# Mutating a nanobody against a Gordonia lipoprotein

The target was an LpqN/LpqT family lipoprotein from Gordonia, or possibly one domain of it.

Target sequence: MSIALTRFIVDSSVDVNDLLDHAFVESRGLPGWIEDRADRFPVSNRTEGGTIQAGRWVGPDGRSRYLANKDVLYQRANVVYLLQTSATTASTSTTVQAGLQDIVVSAHLED

Starting nanobody: EVQLVESGGGVVQPGGSLRLSCAASGFTISRYPMYWYRQAAGIERELIARIGSSGSINYVDSVKGRFTISRDNSENTMYLQMNSLRAEDTGLYYCAKIDFGPDRRVSKIWGQGTLVTVSS

Here is the predicted structure of the unmutated complex.
Amino acid sequence: MSIALTRFIVDSSVDVNDLLDHAFVESRGLPGWIEDRADRFPVSNRTEGGTIQAGRWVGPDGRSRYLANKDVLYQRANVVYLLQTSATTASTSTTVQAGLQDIVVSAHLED
Amino acid sequence: EVQLVESGGGVVQPGGSLRLSCAASGFTISRYPMYWYRQAAGIERELIARIGSSGSINYVDSVKGRFTISRDNSENTMYLQMNSLRAEDTGLYYCAKIDFGPDRRVSKIWGQGTLVTVSS
């Protein structure tokens, strides 16, 4: 099991809609990818939009791996940030997988 | 190792045609938003054509009806077909993609550019 949280500064030349469309691309290239979820959510009073993705793929050891991702765009002090949360497990337990997705979905930028 | 290599630029008379190529390596071109920009002397780069990851296509008004963006997924190459060229189309032409840099910055990366000269 591993969880990663990464914050990027988004250059003003980058179209945020193209960036959100890009969010699904890397996972869809993984070996044997089966997509369970690929949702996009709109601008709100807290975010500039985002994505939630979850699915399964075949890891380097030939075993199934579960992956959940959340990408969220924020604007603070006229700077656009991208917060990426990613989590993976080799567990086949749907309870473990659901718990992992819940952790990823709860990720947010605090002010 | 992500690379973009533009080619197909040259000297052409007004009303002529050119086809530019953007050969990509290190990623699958059909899965990414891709862009054509041009830069005339003394001017900042301007977006002229876009193809999205879903295949949606957009052009700036000054090239609509004259330029056509396309891609060939089997060759991992994007194209810009330029017809009815004008002197104002002279410039350096770049292809671009979104990149996630190691410095925690999302930006566009570019090829070296290919020069188009429309001489009257």
């Amino acid at each position: 099991m591993s969880i990663a949280l990464t914050r990027f500064i988004v250059d003003s030349s980058v179209d945020v809609n193209d960036l959100l469309d890009h969010a699904f691309v890397e996972s869809r290239g993984l070996p044997g990818w089966i997509e369970d979820r690929a949702d996009r959510f709109p601008v709100s009073n807290r975010t500039e939009g985002g994505t939630i993705q979850a699915g399964r793929w075949v890891g380097p050891d030939g075993r199934s791996r579960y992956l959940a991702n959340k990408d969220v765009l924020y604007q603070r002090a006229n700077v656009v940030y991208l917060l990426q949360t990613s989590a993976t497990t080799a567990s086949t337990s749907t309870t473990v997988q659901a718990g992992l997705q819940d952790i990823v979905v709860s990720a947010h930028l605090e002010d | 190792e992500v690379q973009l290599v533009e080619s197909g630029g040259g000297v052409v008379q007004p009303g002529g045609s050119l086809r530019l190529s953007c050969a990509a390596s290190g990623f699958t071109i059909s899965r990414y938003p891709m862009y054509w920009y041009r830069q005339a002397a003394g001017i900042e780069r301007e977006l002229i054509a876009r193809i999205g990851s879903s295949g949606s296509i957009n052009y700036v008004d000054s090239v609509k009806g004259r330029f056509t963006i396309s891609r060939d997924n089997s060759e991992n190459t994007m194209y810009l077909q330029m017809n009815s060229l004008r002197a104002e189309d002279t410039g350096l032409y770049y292809c671009a993609k979104i990149d996630f840099g190691p410095d925690r910055r999302v930006s566009k990366i570019w090829g070296q550019g290919t020069l188009v000269t429309v001489s009257s």

Residues are numbered sequentially along each chain, not by an antibody scheme. All structures and binding outcomes described here came from computation, and none was measured.

The site combined a target strand running from Thr6 to Val10, a loop carrying Asp11, Ser13 and Val14, and a helical stretch from Asp18 to Gly29. Target Phe8, Val10, Val14, Leu19 and Leu82 formed a hydrophobic patch. In the starting model, the nanobody's CDR3 loop covered this patch with Ile98, Phe100 and Val106, and made backbone hydrogen bonds to target Ile9 and Asp11. Its CDR1 lay against the helix, where binder Tyr35 and Arg50, the latter from CDR2, both engaged target Asp18.

Each trial mutated the parent sequence, meaning the best nanobody up to that point, and was compared with it.

## CDR3 along the target strand

Trial 1 changed Arg104 to Tyr and Val106 to Leu, which appeared to impair predicted binding severely. In the parent, both CDR3 residues had paired with the backbone of target Ile9, while Arg104 rested on target Thr6 and Val106 pointed into the hydrophobic patch. The variant could not be placed reliably on the target, so there were no new contacts to show which mutation was responsible.

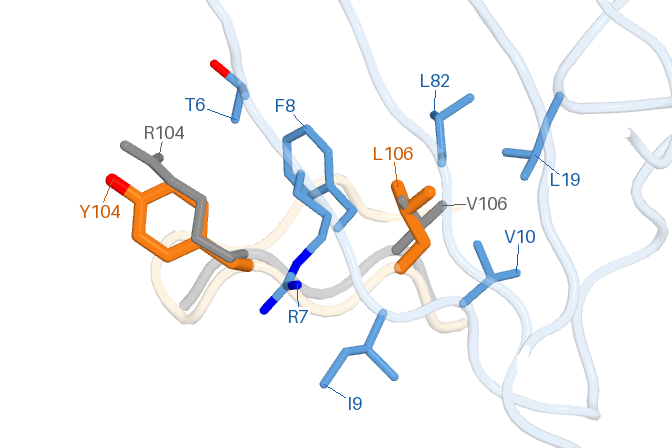
Val106 to Leu and Arg104 to Tyr, with old side chains in gray, new ones in orange, and target residues including Thr6, Phe8, Ile9 and Leu19 in blue. Only one of the repeated predictions is pictured each time, with dashes for its possible hydrogen bonds; some don't hold up in repeat predictions, and the text doesn't count them.

In trial 2, the variant with Val106 to Ile and Ser107 to Ala was predicted to bind more tightly than the parent sequence. Ile106 kept valine's backbone hydrogen bonds and its contacts with target Phe8, Val10, Val14 and Leu19, and also reached target Leu82. Ala107 settled against target Asp11, which serine had only grazed. Isoleucine adds one carbon while retaining the branch at the beta carbon that suits an extended strand, so it may have filled the patch better, although the two mutations were not tested separately. Both were carried forward.

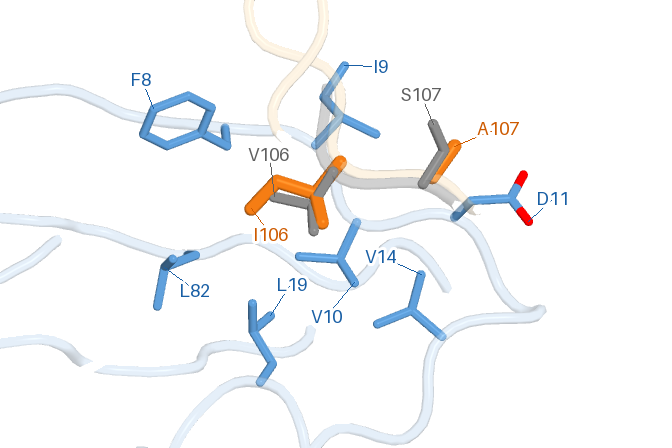
Val106 to Ile and Ser107 to Ala beside target Phe8, Val10, Asp11, Val14, Leu19 and Leu82.

## The helix and the hydrophobic patch

With Arg50 to Tyr and Ile98 to Val in trial 3, modelled binding weakened sharply. Arg50 had formed a salt bridge with target Asp18, which the uncharged tyrosine hardly reached. Ile98 had spanned target Val14, Asp18 and Leu19, whereas the shorter valine met only Val14. CDR1 also lost contacts along the helix, including a hydrogen bond that the parent's Tyr32 made to target Glu26. Either mutation could have loosened this side of the interface.

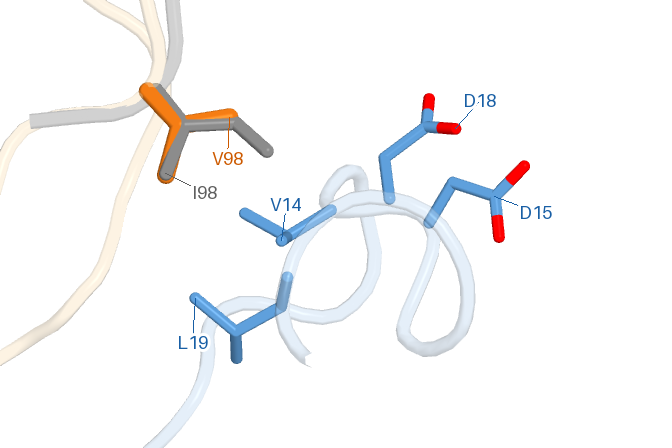
Ile98 to Val near target Val14, Asp15, Asp18 and Leu19.

Trial 4 combined Tyr32 to Leu with Ile106 to Met, which appeared to damage predicted binding badly. Tyr32, in CDR1, had lain against target His22 and bonded to target Glu26, while Ile106 had occupied the patch. No dependable model of the new complex emerged. Leucine lacks tyrosine's hydroxyl, and methionine is unbranched and more flexible than isoleucine, but these remained only possible reasons.

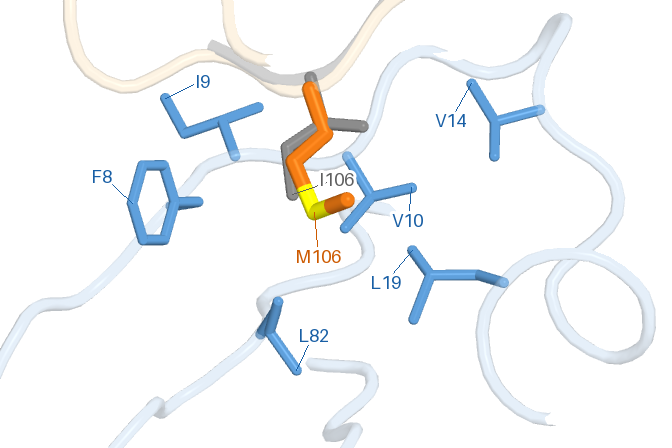
Ile106 to Met among target Phe8, Val10, Val14, Leu19 and Leu82.

## CDR1 and the edges of the interface

In trial 5, the variant with Thr28 to Ile in CDR1 and Gly101 to Phe in CDR3 was computed to bind more tightly than the parent sequence. Neither position made a lasting contact with the target before or after, so the contacts did not explain the gain. Replacing a glycine can restrict a loop's shape, but that was only a conjecture here. Both mutations joined Ile106 and Ala107 in the parent sequence.

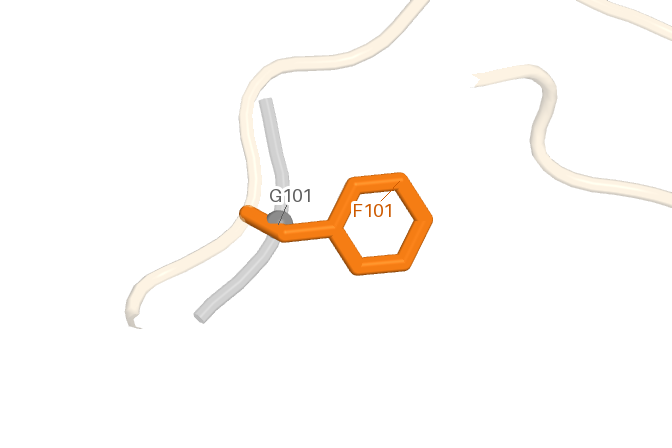
Gly101 to Phe, with no target residue near enough to be drawn.

With Tyr32 to Gly and Arg105 to Lys in trial 6, predicted binding weakened. In this parent, the tyrosine lay across target His22, Val25 and Glu26 and hydrogen-bonded to the last of these. Glycine, having no side chain, only brushed Val25. In CDR3, arginine and lysine at position 105 both just skimmed target Phe8 and Ile9, which made the missing ring the likelier cause.

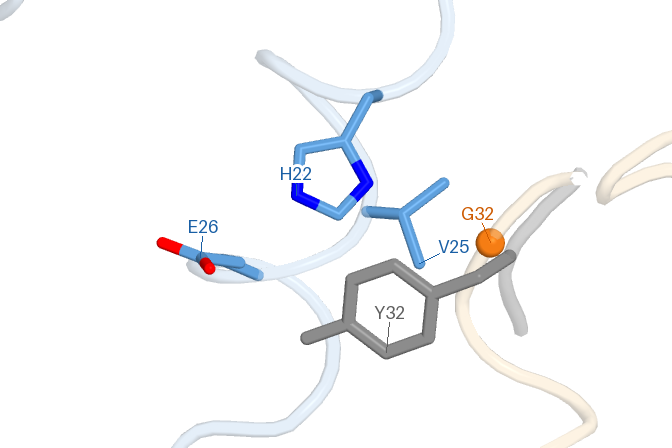
Tyr32 to Gly facing target His22, Val25 and Glu26.

Trial 7 changed Tyr32 to Asn and Ser56 to Thr, which appeared to impair binding in the model. Asn32 made a hydrogen bond to target His22 but gave up tyrosine's broad packing and its bond to target Glu26. Position 56, in CDR2, had no persistent target contact as either residue. The small amide was probably an incomplete substitute for the ring in this setting.

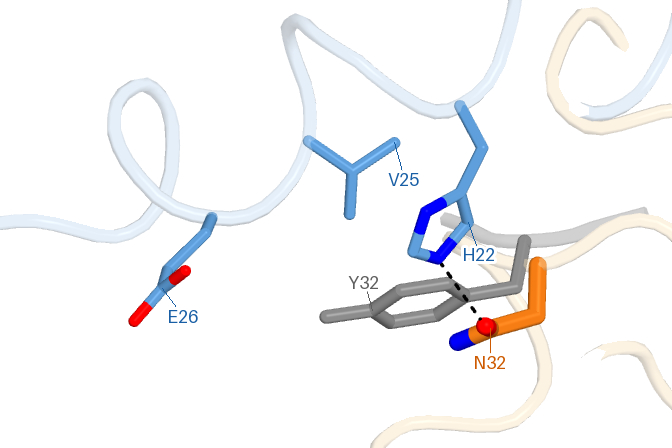
Tyr32 to Asn alongside target His22, Val25 and Glu26.

## CDR3 across the patch

In trial 8, the variant with Ile98 to Val and Arg105 to Met was predicted to bind far less tightly than the parent sequence. Met105 gained packing against target Ile9 and Asp11, but Val98 again kept only target Val14, losing Asp18 and Leu19. Valine had now accompanied a large drop with two different partners, suggesting that a single carbon mattered at position 98.

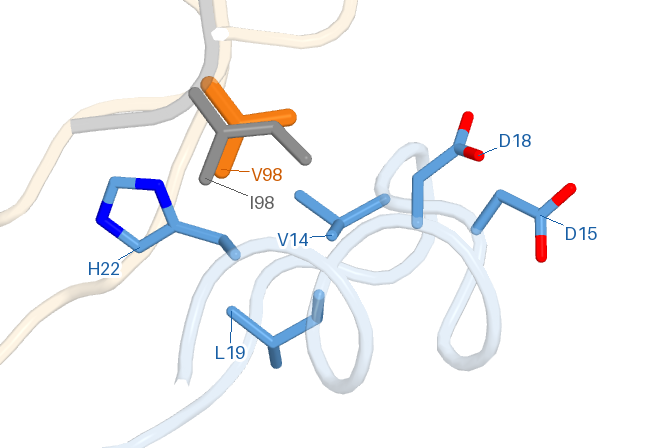
Ile98 to Val with target Val14, Asp18, Leu19 and His22.

With Phe100 to Arg and Ile106 to Val in trial 9, computed binding weakened. Phe100 had contacted target Phe8, Leu19, His22 and Leu82. Arginine kept only Phe8 of these, while forming salt bridges with target Glu26 and Asp71. Val106 lost target Val14 and Leu82, and binder Tyr32 lost its hydrogen bond to Glu26. The new charge pairs apparently did not repay these losses, perhaps because charged groups must shed water to meet at an interface.

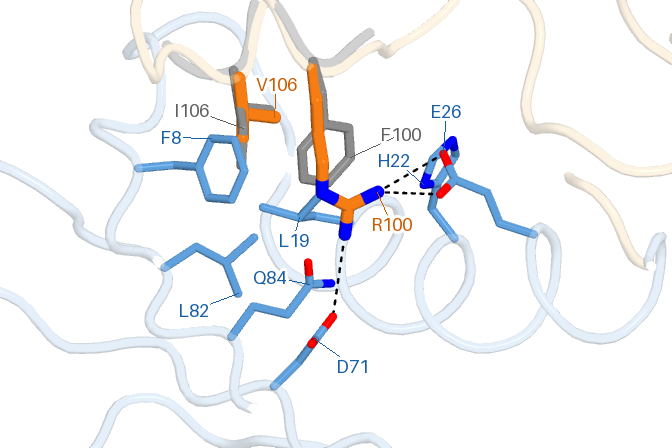
Ile106 to Val and Phe100 to Arg amid target Phe8, Leu19, His22, Glu26, Asp71 and Leu82.

Trial 10 introduced Arg104 to Gly and Ala107 to Leu, which appeared to reduce predicted binding greatly. Gly104 kept the backbone bond to target Ile9 but lost arginine's packing on target Thr6 and Phe8. Leu107 sat against target Asp11, as alanine had. Binder Arg31 gained a backbone hydrogen bond to target His22, while binder Tyr32, Ile98 and Phe100 each lost a contact. A more flexible backbone at 104 or extra bulk at 107 could have shifted the fit.

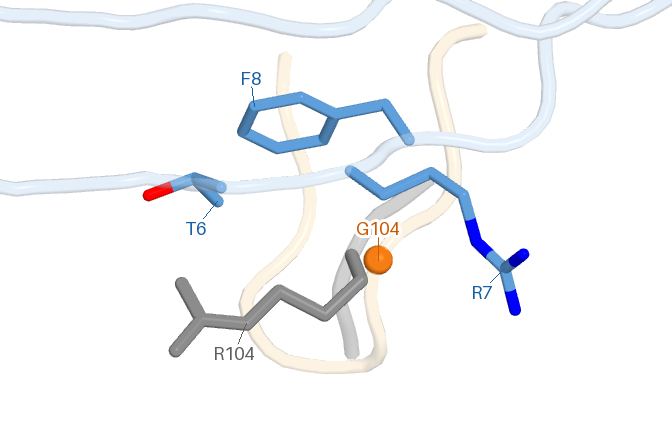
Arg104 to Gly next to target Thr6, Arg7 and Phe8.

In trial 11, the variant with Ile98 to Leu and Phe100 to Leu was modelled as binding much less tightly than the parent sequence. Leu98 retained target Val14 and Leu19 but not Asp18, and Leu100 reached only target Phe8. Binder Tyr32 also lost target Val25, and binder Ile106 lost target Val14. Both replacements were hydrophobic, so the result suggested that this surface also demanded a particular size and shape.

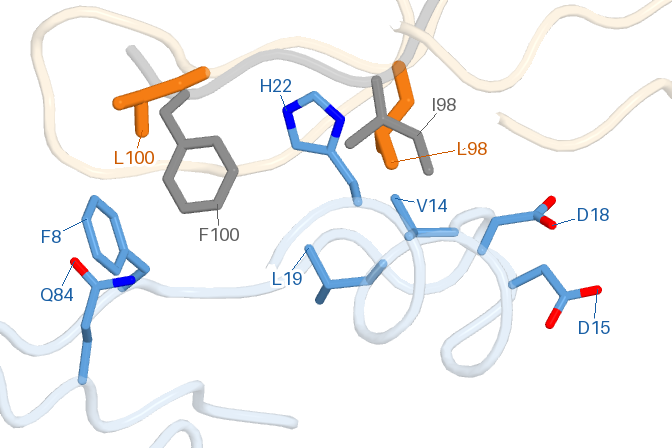
Ile98 to Leu and Phe100 to Leu against target Phe8, Val14, Asp18, Leu19 and His22.

With Ile106 to Asn and Ala107 to Lys in trial 12, predicted binding fell steeply. Isoleucine had sat in the patch and alanine against target Asp11, but their replacements gave no trustworthy complex to inspect. A polar amide would find few hydrogen-bonding partners among hydrophobic side chains, a plausible penalty, though the long lysine might also have fitted poorly.

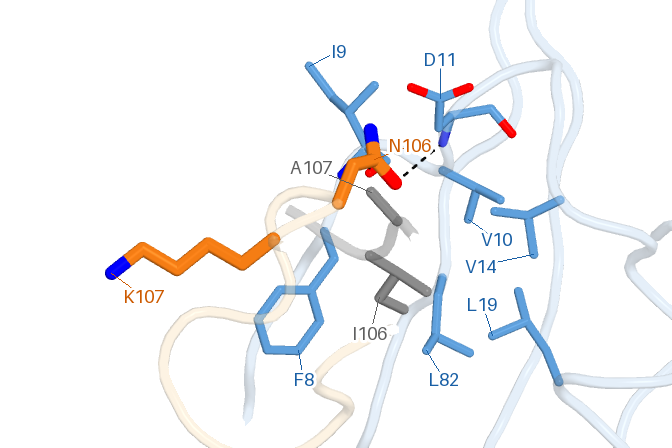
Ile106 to Asn and Ala107 to Lys near target Phe8, Val10, Asp11, Val14 and Leu19.

Trial 13 paired Arg31 to Asp with Phe100 to Leu, which appeared to impair modelled binding heavily. In CDR1, Asp31 made closer contact than arginine had, packing against target Val25 and forming a backbone hydrogen bond to target His22. Leu100, however, again held only target Phe8, and binder Tyr32, Ile98 and Ile106 each lost some packing. The repeat pointed to the phenylalanine ring as a likely bridge between the target's strands and helix, although the charge reversal at 31 could have contributed.

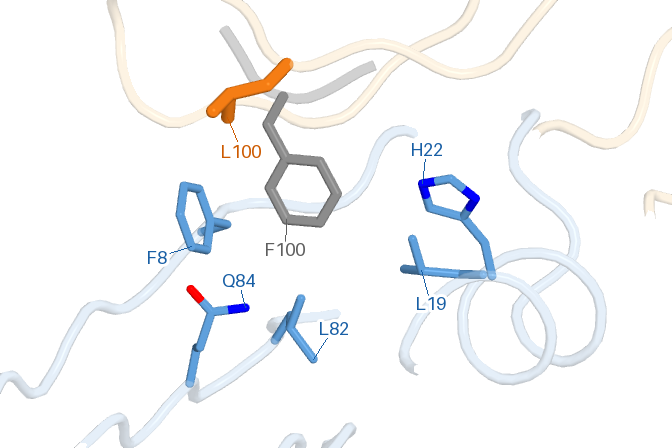
Phe100 to Leu among target Phe8, Leu19, His22 and Leu82.

## The target strand, loop and helix

In trial 14, the variant with Ile106 to Val and Ala107 to Gly was predicted to bind about as tightly as the parent sequence, which was retained. Val106 kept both backbone bonds but lost target Val14 and Leu82, and Gly107 only grazed target Asp11 and Val14. The contacts did not explain why these losses were tolerated, a caution against crediting the gain in trial 2 to isoleucine's extra reach.

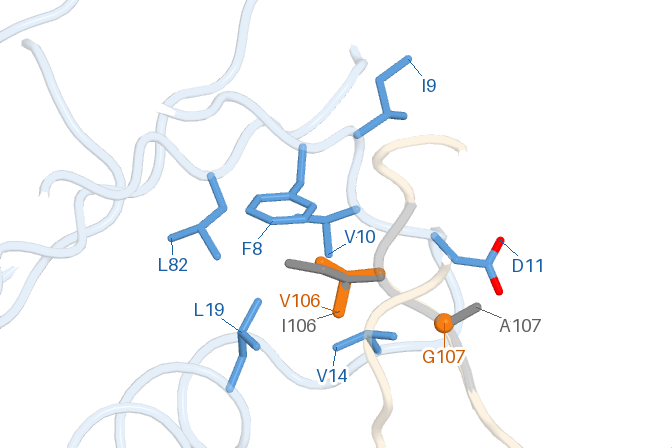
Ile106 to Val and Ala107 to Gly beside target Val10, Asp11, Val14 and Leu82.

With Tyr32 to Trp and Arg104 to Ala in trial 15, computed binding held roughly steady, and neither was adopted. Trp32 still lay against target His22 and donated a hydrogen bond to target Glu26. Ala104 lost target Thr6 but kept Phe8 and the backbone bond to Ile9, suggesting that arginine's length and charge were dispensable here. Elsewhere, binder Arg31 gained a backbone bond to target His22, while binder Ile98 and Phe100 lost some packing.

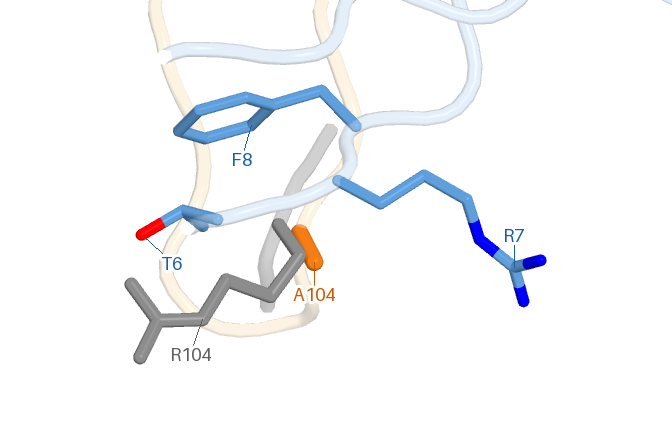
Arg104 to Ala next to target Thr6, Arg7 and Phe8.

Trial 16 changed Pro33 to Ile and Ala107 to Ser, which appeared to have little effect on predicted binding. In CDR1, isoleucine rested against target Asp18 as proline had, and Ser107 preserved the contact with target Asp11. Each replacement seemed to fill its predecessor's role, and the parent sequence stayed as it was.

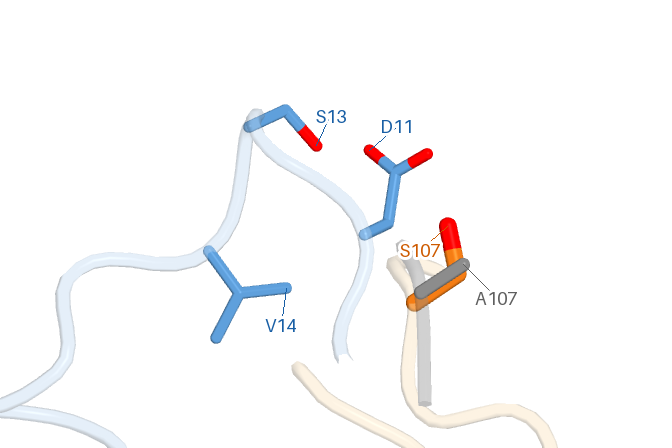
Ala107 to Ser facing target Asp11, Ser13 and Val14.

In trial 17, the variant with Arg50 to Gln and Ile106 to Leu was expected to bind far less tightly than the parent sequence. Its position on the target was too uncertain to assign contacts. Neutral glutamine cannot reproduce the salt bridge to target Asp18, and leucine branches farther from the backbone than isoleucine, which may suit the patch poorly. Either could have caused the drop.

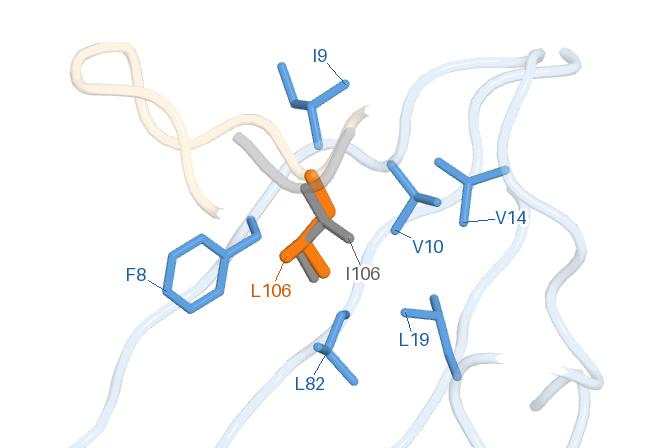
Ile106 to Leu amid target Phe8, Val10, Val14, Leu19 and Leu82.

With Tyr32 to Asn and Lys108 to His in trial 18, modelled binding stayed about level, and the parent was kept. Asn32 again offered only a hydrogen bond to target His22. In CDR3, Lys108 had bonded to the backbone of target Ser13, whereas histidine both hydrogen-bonded to that residue and leaned against it. Binder Pro33 also gained contact with target His22. These additions may have offset the missing ring, which would account for the difference from trial 7.

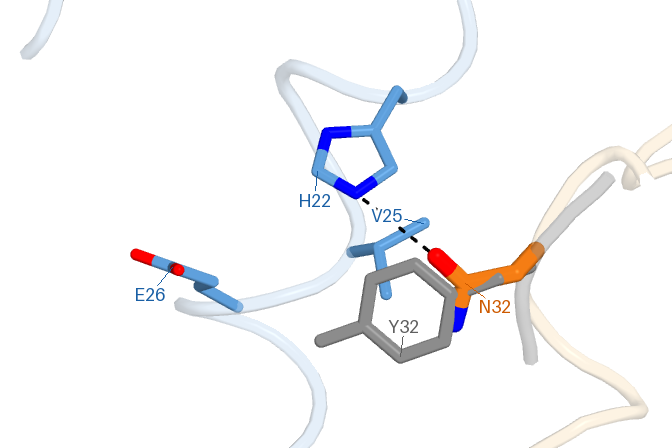
Tyr32 to Asn near target His22, Val25 and Glu26.

## The whole interface

The best design was the one from trial 5, carrying Thr28 to Ile, Gly101 to Phe, Val106 to Ile and Ser107 to Ala. It was predicted to bind far better than the starting nanobody, with a confidently modelled interface.

Final nanobody: EVQLVESGGGVVQPGGSLRLSCAASGFIISRYPMYWYRQAAGIERELIARIGSSGSINYVDSVKGRFTISRDNSENTMYLQMNSLRAEDTGLYYCAKIDFFPDRRIAKIWGQGTLVTVSS

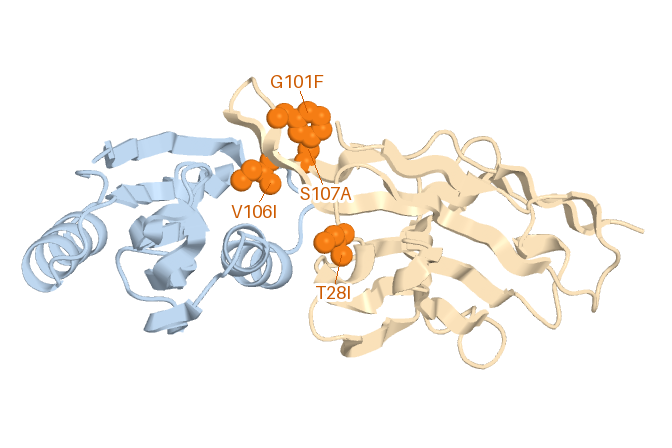
The final complex, with the target in pale blue, the nanobody in pale orange, and side chains that differ from the start as orange spheres.

The predictions favored a CDR3 that paired its backbone with target Ile9 and Asp11 and covered the hydrophobic patch with isoleucine at 98, phenylalanine at 100, and a beta-branched isoleucine or valine at 106. Along the helix, they favored an aromatic hydrogen-bond donor at binder position 32 and a positive Arg50 facing target Asp18, which the unmutated binder Tyr35 also engaged. Arginine or alanine served at 104, and small residues at 107. Ile28 and Phe101 were favored as a pair, for reasons the contacts did not reveal.

The predictions argued against valine or leucine at 98, leucine or arginine at 100, and leucine, methionine or asparagine at 106. Glycine at 32 or 104, bulk at 107 and loss of the charge at 50 also accompanied weaker computed binding. Because every trial changed two residues, each of these preferences remained an inference.